Helices don't often put a tryptophan out in the open, but this target does, and the ring sits at the center of the patch a binder has to cover. The target is an OmpR/PhoB-type domain-containing protein from bacteria; domains of this family typically bind DNA through a winged-helix fold.

Target sequence: MELSPKEFRLLWCLARRAGEIVSRETLLEELWDDTEFVDDNTLTVNVARVRRRLEELGLDGVIETKRGQGYRLNAGWGE

The starting binder is a 78-residue minibinder made of three helices.

Starting design: SLEYLKGYAELHIVMTRIFIKKFKIENYDEHMKQLDRMEKLVDEADSEEEAASYIDILKSMFKILRSIRLAQKRAAAQ

Predicted starting complex, target first:
Amino acid sequence: MELSPKEFRLLWCLARRAGEIVSRETLLEELWDDTEFVDDNTLTVNVARVRRRLEELGLDGVIETKRGQGYRLNAGWGE
Amino acid sequence: SLEYLKGYAELHIVMTRIFIKKFKIENYDEHMKQLDRMEKLVDEADSEEEAASYIDILKSMFKILRSIRLAQKRAAAQ
């Protein structure tokens, strides 16, 4: 799996808290430091890129959008 | 850096577990035990060379699991 540094950090942030909703604010804080200007549109684009890379591996539906709350990595497949 | 490579390896392990669960890959328990062993090795890694080698092993494991999934999918379609 080939991820850019920001794509890796995004997915890792979700993966550390798999099954939990991670707020947009938390993701922005984790992915970008105070020296970078970032808006909500930039986060949305990066989530879409990570989602696409996972789909290429057969991992469709692993990243869930929780409108108004944030994103969640779905880890509850069976069991 | 070592921390980056170890984090990347750990992410690979998490995503591989999800793949195994999502597609109910055969020999589930054996694969999970193998991933448990890899997780310990990654945690104990003290050099970038070790961490990179574990990433390579994890990539190879995932390729095998994808092949198993495809075979399962073909068998189910018959």

That tryptophan is the target's W12. Around it lie the target's F8, L11 and A15 on the same helix, L54 and L57 on another, and loops holding G58, L59, D60 and W77. The binder answers mostly with helix 1: Y4 and Y8 meet F8, E10 and L11 meet W12, M15 and F19 reach L59, and K21 and K22 lie near W77. Helix 3 adds K59 and F62.

Nothing here has been measured: structures and binding effects alike are computed predictions. Each candidate is built on the parent, the best design so far, and replaces it only if it is predicted to be better.

### Y4W and K22Y

What if Y4 becomes tryptophan and K22 becomes tyrosine, at opposite ends of helix 1's contact face? The pair is predicted to be strongly harmful, and the parent stays. In the parent, Y4 rests on the target's F8, while K22 hydrogen-bonds to the backbone of G58 and D60 and touches W77. The candidate's modelled pose is too uncertain to compare contacts. Losing lysine's positive charge may matter, but the two mutations can't be separated.

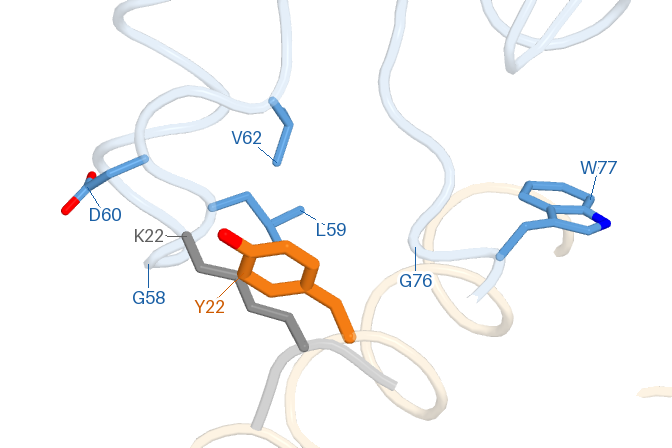
K22Y near the target's G58, L59, D60, V62, G76 and W77, with the old side chain in gray, the new one in orange and the target in blue. Each close-up shows one of several predicted models, with close polar atoms joined by dashes; the discussion ignores those that don't recur across predictions.

### Y8V and H12V

Can valine stand in for both Y8 and H12, one helical turn apart? In silico, this candidate underperforms the parent by a wide margin and is dropped. Y8 had bonded to the backbone of the target's M1 and packed against F8; H12 only grazed M1. No reliable pose emerges for the double mutant. Valine's side chain can't hydrogen-bond, which is a likely part of the problem at position 8.

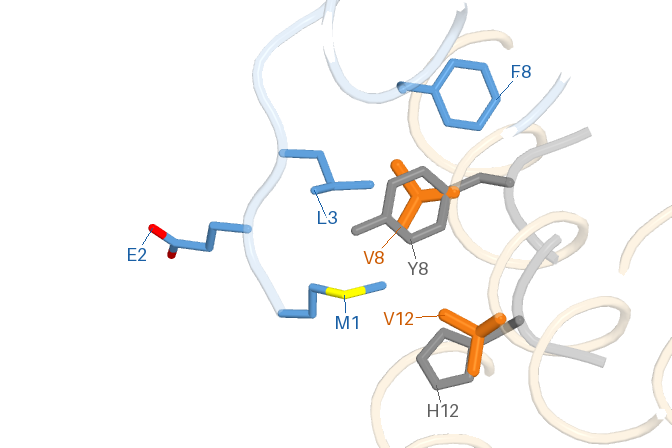
Y8V and H12V beside the target's M1, E2, L3 and F8.

### F23V

Does F23, near the end of helix 1, need its ring? F23V is predicted to be harmless, about level with the parent, which is kept. The phenylalanine had packed on the target's G58, and the valine makes no lasting contact. Nearby, K22 picks up L59 but loses its hydrogen bond to D60's backbone. Perhaps a large ring gains little from a glycine, which has no side chain to pack against.

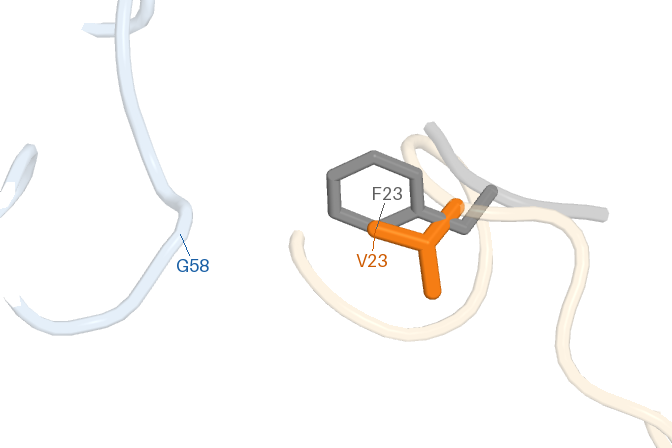
F23V next to the target's G58.

### F23H

And if the same F23 becomes histidine? F23H outperforms the parent in silico and becomes the new parent. Where the phenylalanine only packed on G58, the histidine hydrogen-bonds to that residue's backbone. K22 gives up its own bond to G58 and packs on L59 and D60 instead. The likely gain is a polar side chain meeting a polar backbone.

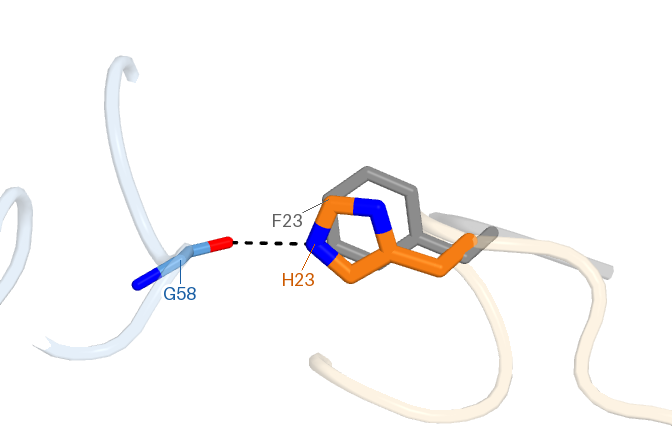
F23H next to the target's G58.

### F19V

How much of F19, one turn before H23, can be trimmed away? F19V alone is predicted to be strongly harmful, so F19 remains. In the parent its ring packs on the target's L59. The valine version yields no dependable pose, so there are no new contacts to read. A plausible cause is size: valine offers far less greasy surface to a leucine.

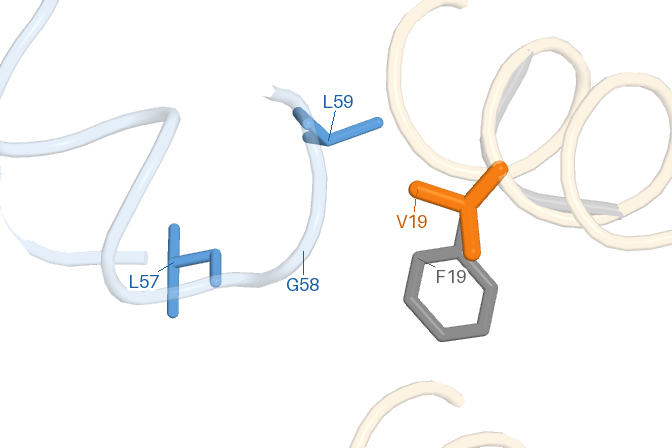
F19V, laid onto the earlier design's pose, near the target's L57, G58 and L59.

### V14M

Would a longer side chain help at V14, in the middle of helix 1? V14M is predicted to be harmless, neither better nor worse to any clear degree, and the parent stays. The valine scarcely met the target's A15, while the methionine packs on it. Meanwhile M15 loses L54 and I18 loses A75. The new contact may simply be offset by the lost ones.

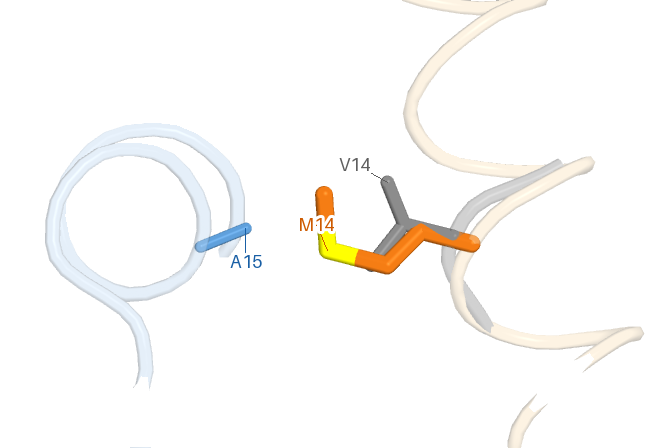
V14M beside the target's A15.

### Y8W, M15Q and K59R

What do Y8W and M15Q on helix 1 do together with K59R on helix 3? The trio underperforms heavily in silico, and none of it is carried forward. Y8 had bonded to M1's backbone and packed on F8, M15 had touched M1, L11, L54 and L59, and K59 had formed a salt bridge with the target's E2. The pose is too unsure to show what replaces them. Polar glutamine among greasy residues is one suspect, though not an isolated one.

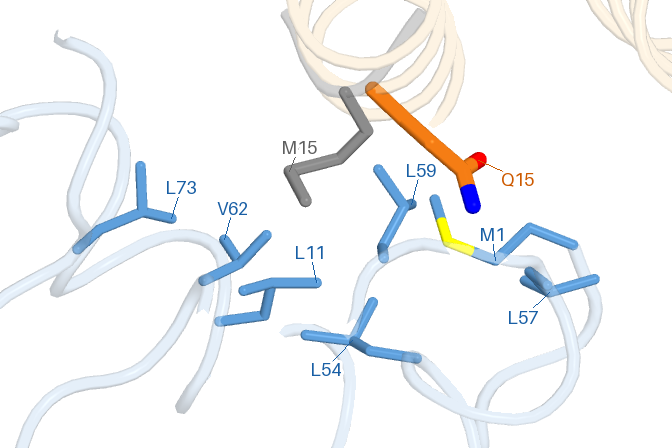
M15Q, laid onto the earlier design's pose, among the target's M1, L11, L54, L57, L59, V62 and L73.

### V14I and I18M

Can V14 and I18, a turn apart, be swapped for isoleucine and methionine? This candidate is predicted to be harmful, and the parent holds. I14 gains a real contact with A15, but M18 trades A75 and W77 for L73, keeping V62. Other losses follow: M15 from L54, K22 from D60 and R66 from L57. The scattered losses probably outweigh one gain, though neither mutation can be blamed alone.

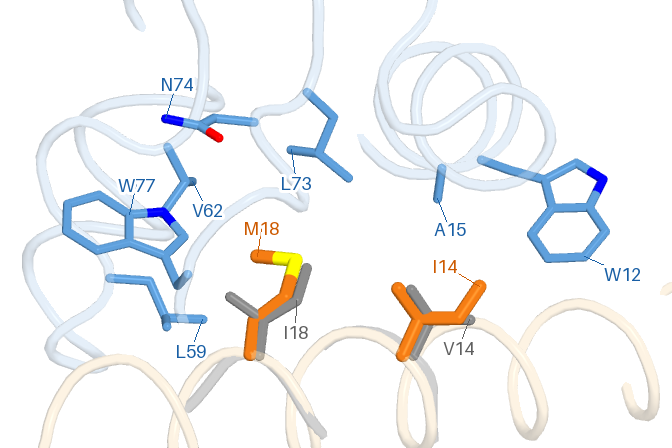
V14I and I18M near the target's W12, A15, L59, V62, L73, N74 and W77.

### M15I, K22W and K59R

How do M15I, K22W and K59R fare as a set? They underperform the parent in silico and are set aside. I15 keeps only L11 of M15's four partners. K22 had a salt bridge and a backbone hydrogen bond to the target's D60; W22 has neither, packing on L59, V62, N74 and G76. R59 holds no steady contact, and R66 loses E56 and L57. An uncharged tryptophan can't pair with an aspartate, which may explain part of the drop.

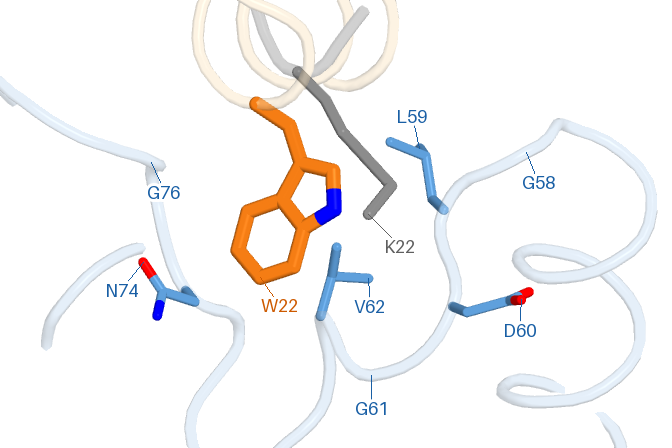
K22W near the target's G58, L59, D60, G61, V62, N74 and G76.

### E10A and L11Y

What happens when the neighbors E10 and L11 become alanine and tyrosine? The prediction is strongly harmful, and both original residues stay. E10 packed on the target's W12, and L11 sat against F8, L11 and W12. The new pose can't be trusted, so the fate of those contacts is unknown. Tyrosine is bulkier and more polar than leucine, which may suit this greasy pocket poorly, but alanine's share is unresolved.

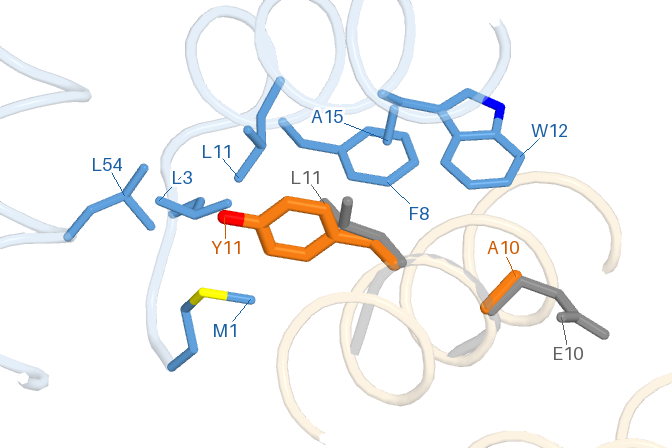
E10A and L11Y, laid onto the earlier design's pose, near the target's M1, L3, F8, L11, W12, A15 and L54.

### G7D and E10L

Does it help to place an aspartate at G7 and a leucine at E10? The pair is predicted to be helpful, and both mutations pass into the new parent. G7 had barely met F8 and W12, whereas D7 packs on W12. E10 and L10 both pack on that same tryptophan. A greasy leucine probably suits the ring better than a charged glutamate, but the two changes were made together and share the credit.

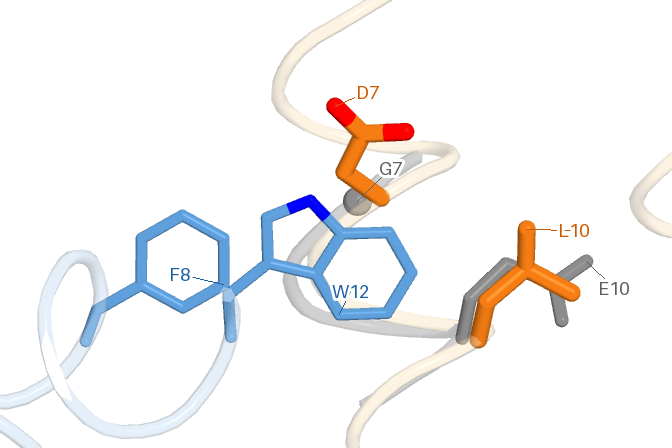
G7D and E10L around the target's F8 and W12.

### K21L and K22R

Can the adjacent lysines K21 and K22 become leucine and arginine? This candidate underperforms in silico, so both lysines stay. K21 had bonded to A75's backbone and packed on W77; L21 keeps only the packing. R22 holds its bond to D60's backbone but not the salt bridge or the touch on W77. Leucine's side chain can't hydrogen-bond, a likely cost at 21, though R22 may contribute too.

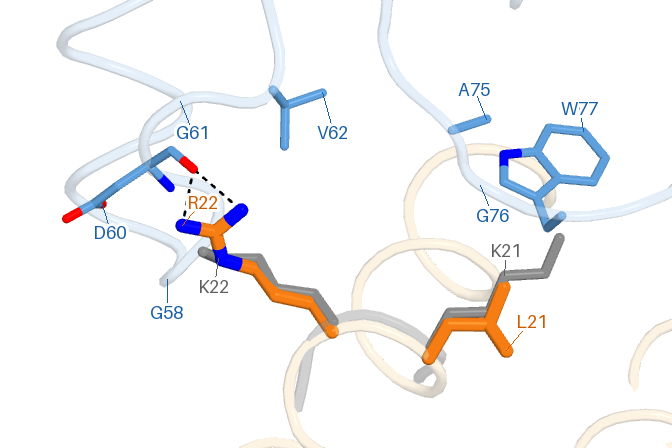
K21L and K22R near the target's G58, D60, G61, V62, A75, G76 and W77.

### K21Y and K22R

What if K21 becomes tyrosine instead, again alongside K22R? The pair is predicted to be harmful, and the parent is unchanged. Y21 swaps the bond to A75's backbone for one to G76 and still packs on W77. R22 bonds to the backbone of D60 and N74, yet again lacks the salt bridge with D60. H12, I18 and F19 each lose a contact, while R17 and I18 gain W77. With gains and losses this mixed, the contacts don't settle the reason.

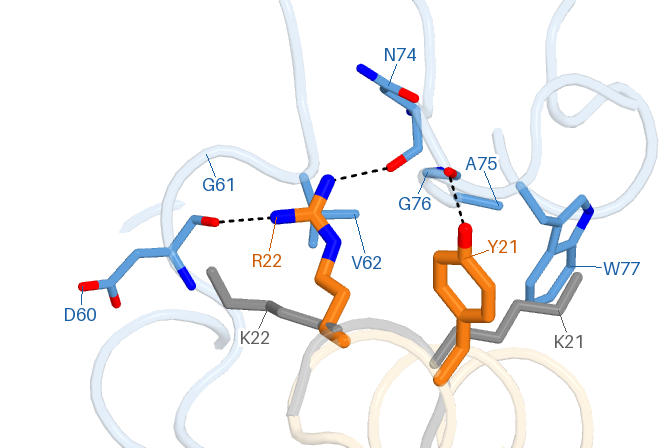
K21Y and K22R near the target's D60, G61, V62, N74, A75, G76 and W77.

### L10W, M15V and F19L

Could L10W, M15V and F19L reshape the greasy face of helix 1? Together they underperform the parent in silico, and none is kept. W10 spreads from W12 onto A15 and the target's R16. V15, however, retains only M1 from M15's five partners, and L19 holds L59 but loses G58. The shorter side chains at 15 and 19 may give up more than the tryptophan adds.

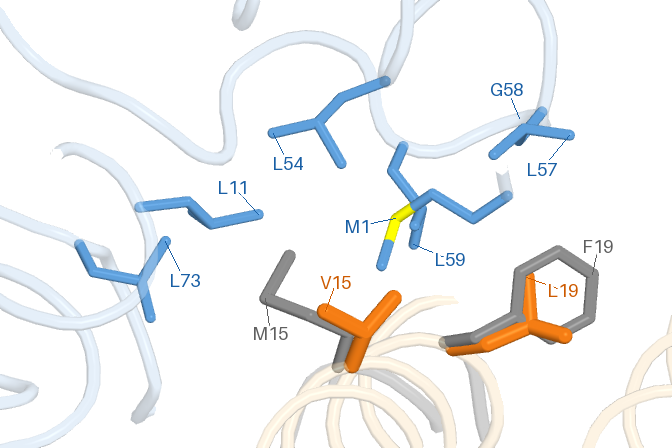
M15V and F19L near the target's M1, L11, L54, L57, G58, L59 and L73.

### M15L, F62L and R69N

What do M15L on helix 1 and F62L and R69N on helix 3 do as a group? The trio is predicted to be helpful, and all three enter the new parent. L15 packs on fewer residues than M15 did, keeping L54 and L59. L62 holds the target's L57 just as F62 had, and position 69 goes from a faint touch on G58 to none. I18 gains W77, while H12 loses M1 and K22 loses D60 packing. The contacts don't explain the improvement.

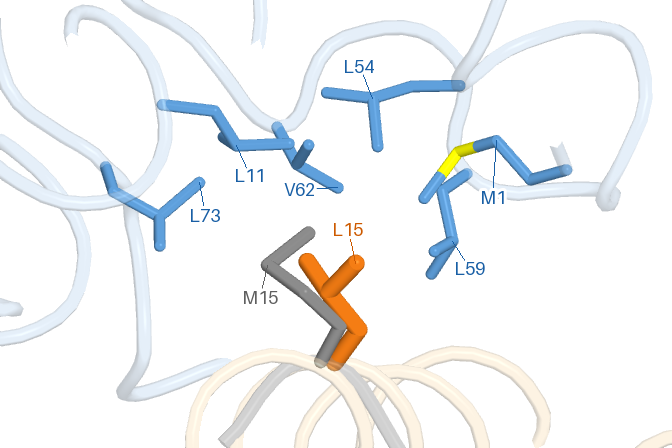
M15L among the target's M1, L11, L54, L59, V62 and L73.

### H23L

With H23 now in the parent, what does leucine do there? H23L is predicted to be strongly harmful, and the histidine stays. H23's hydrogen bond to G58's backbone disappears, leaving a faint touch. Around it, L15 exchanges L59 for L11, and K21 exchanges its bond to A75 for packing on W77. The lost hydrogen bond, which leucine can't make, is the likeliest cause.

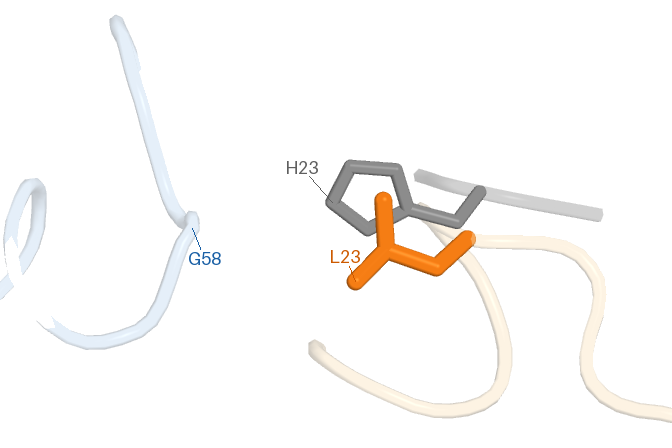
H23L next to the target's G58.

### L10A and L15F

Can L10 shrink to alanine while L15 grows to phenylalanine? In silico, the pair falls far short of the parent and is discarded. A10 still packs on W12. F15 even touches more of the target, adding L11, V62 and L73 to L54 and L59. K21, though, loses its bond to A75's backbone. The wider contact at 15 doesn't explain the result; a bulky ring may fit poorly there, but that is only a guess.

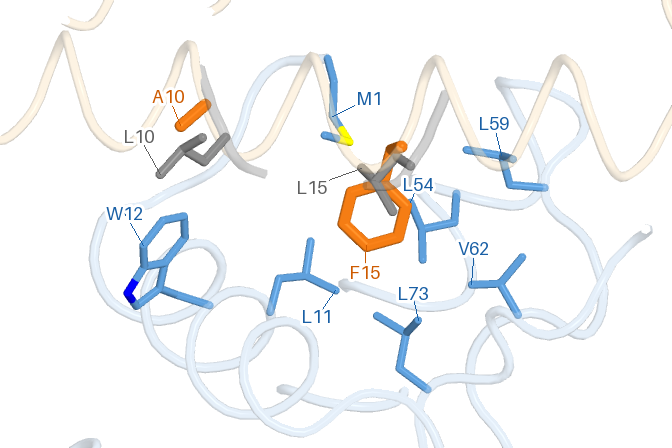
L10A and L15F near the target's M1, L11, W12, L54, L59, V62 and L73.

### Y8F, K21M and H23Q

What if Y8F, K21M and H23Q come together? The prediction is strongly harmful, and the parent keeps all three residues. F8 of the binder still packs on F8 of the target but loses the bond to M1's backbone. M21 packs on W77, without K21's bond to A75 or its contact with E79. Q23 does keep the bond to G58, while K22 loses its bond to D60. Fewer polar contacts probably hurt, with no single mutation isolated.

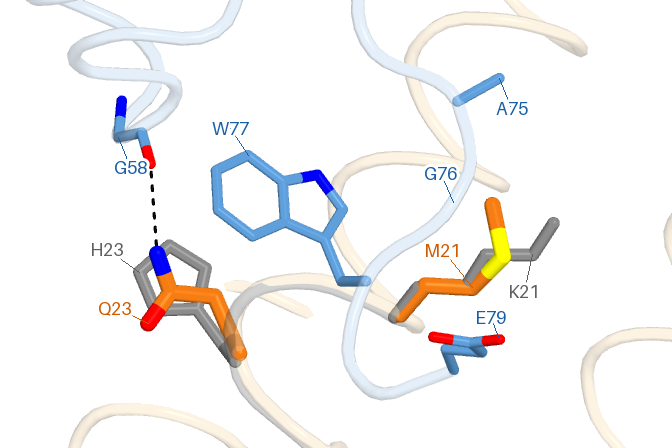
K21M and H23Q near the target's G58, A75, G76, W77 and E79.

### Y4W alone

What does Y4W do without a partner? It is predicted to be harmless, level with the parent, which is retained. Tyrosine and tryptophan both pack on the target's F8. The likely reason is that either aromatic ring suits another aromatic ring.

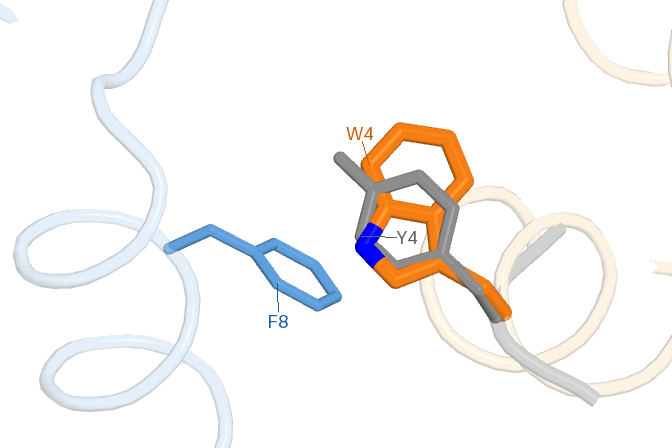
Y4W against the target's F8.

### The design that remains

The best design is therefore the parent from M15L, F62L and R69N, which also carries F23H, G7D and E10L. It is predicted to be far better than the start.

Final design: SLEYLKDYALLHIVLTRIFIKKHKIENYDEHMKQLDRMEKLVDEADSEEEAASYIDILKSMLKILRSINLAQKRAAAQ

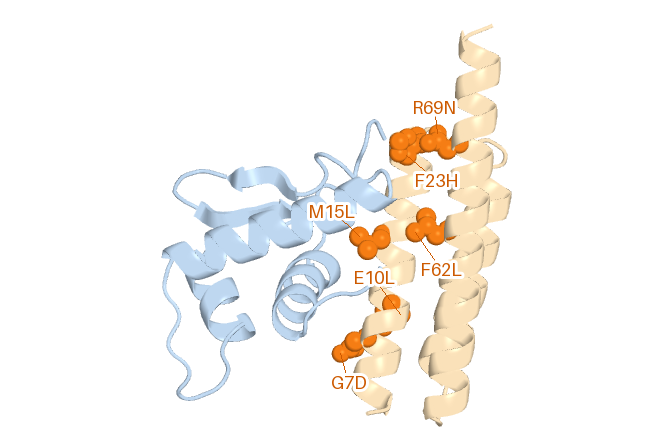
The whole final complex, with the target in pale blue, the binder in pale orange and the side chains that differ from the start as orange spheres.

### What this target wants from a binder

The predictions favor one helix laid across the greasy patch, with polar side chains where it meets the loops. Against the target's F8 and W12, they favor an aromatic residue at 4, tyrosine at 8 and leucine at 10 and 11. Every replacement tried at 8 and 11 was harmful, though always in company, and leucine at 10 arrived with D7.

Deeper in, position 15 seems to want leucine. Glutamine, isoleucine, valine and phenylalanine all sat in weaker candidates, each alongside other mutations. Position 19 wants a large greasy side chain: valine alone was strongly harmful, and leucine was part of a harmful trio.

At the loops, the clearest lesson is position 23. Histidine, bonding to G58's backbone, beat phenylalanine, and leucine in its place was strongly harmful. Glutamine kept the bond but came with two other changes, so it remains unjudged. Lysine looks best at 21, where it reaches A75's backbone, and at 22, where it pairs with D60. Their replacements always came with other mutations, so the evidence is suggestive rather than clean.

What to avoid, then, is trimming the greasy core, giving up polar bonds to the loops, or counting contacts as if more were always better. F15 touched more of the target, and its candidate was still predicted to be far worse.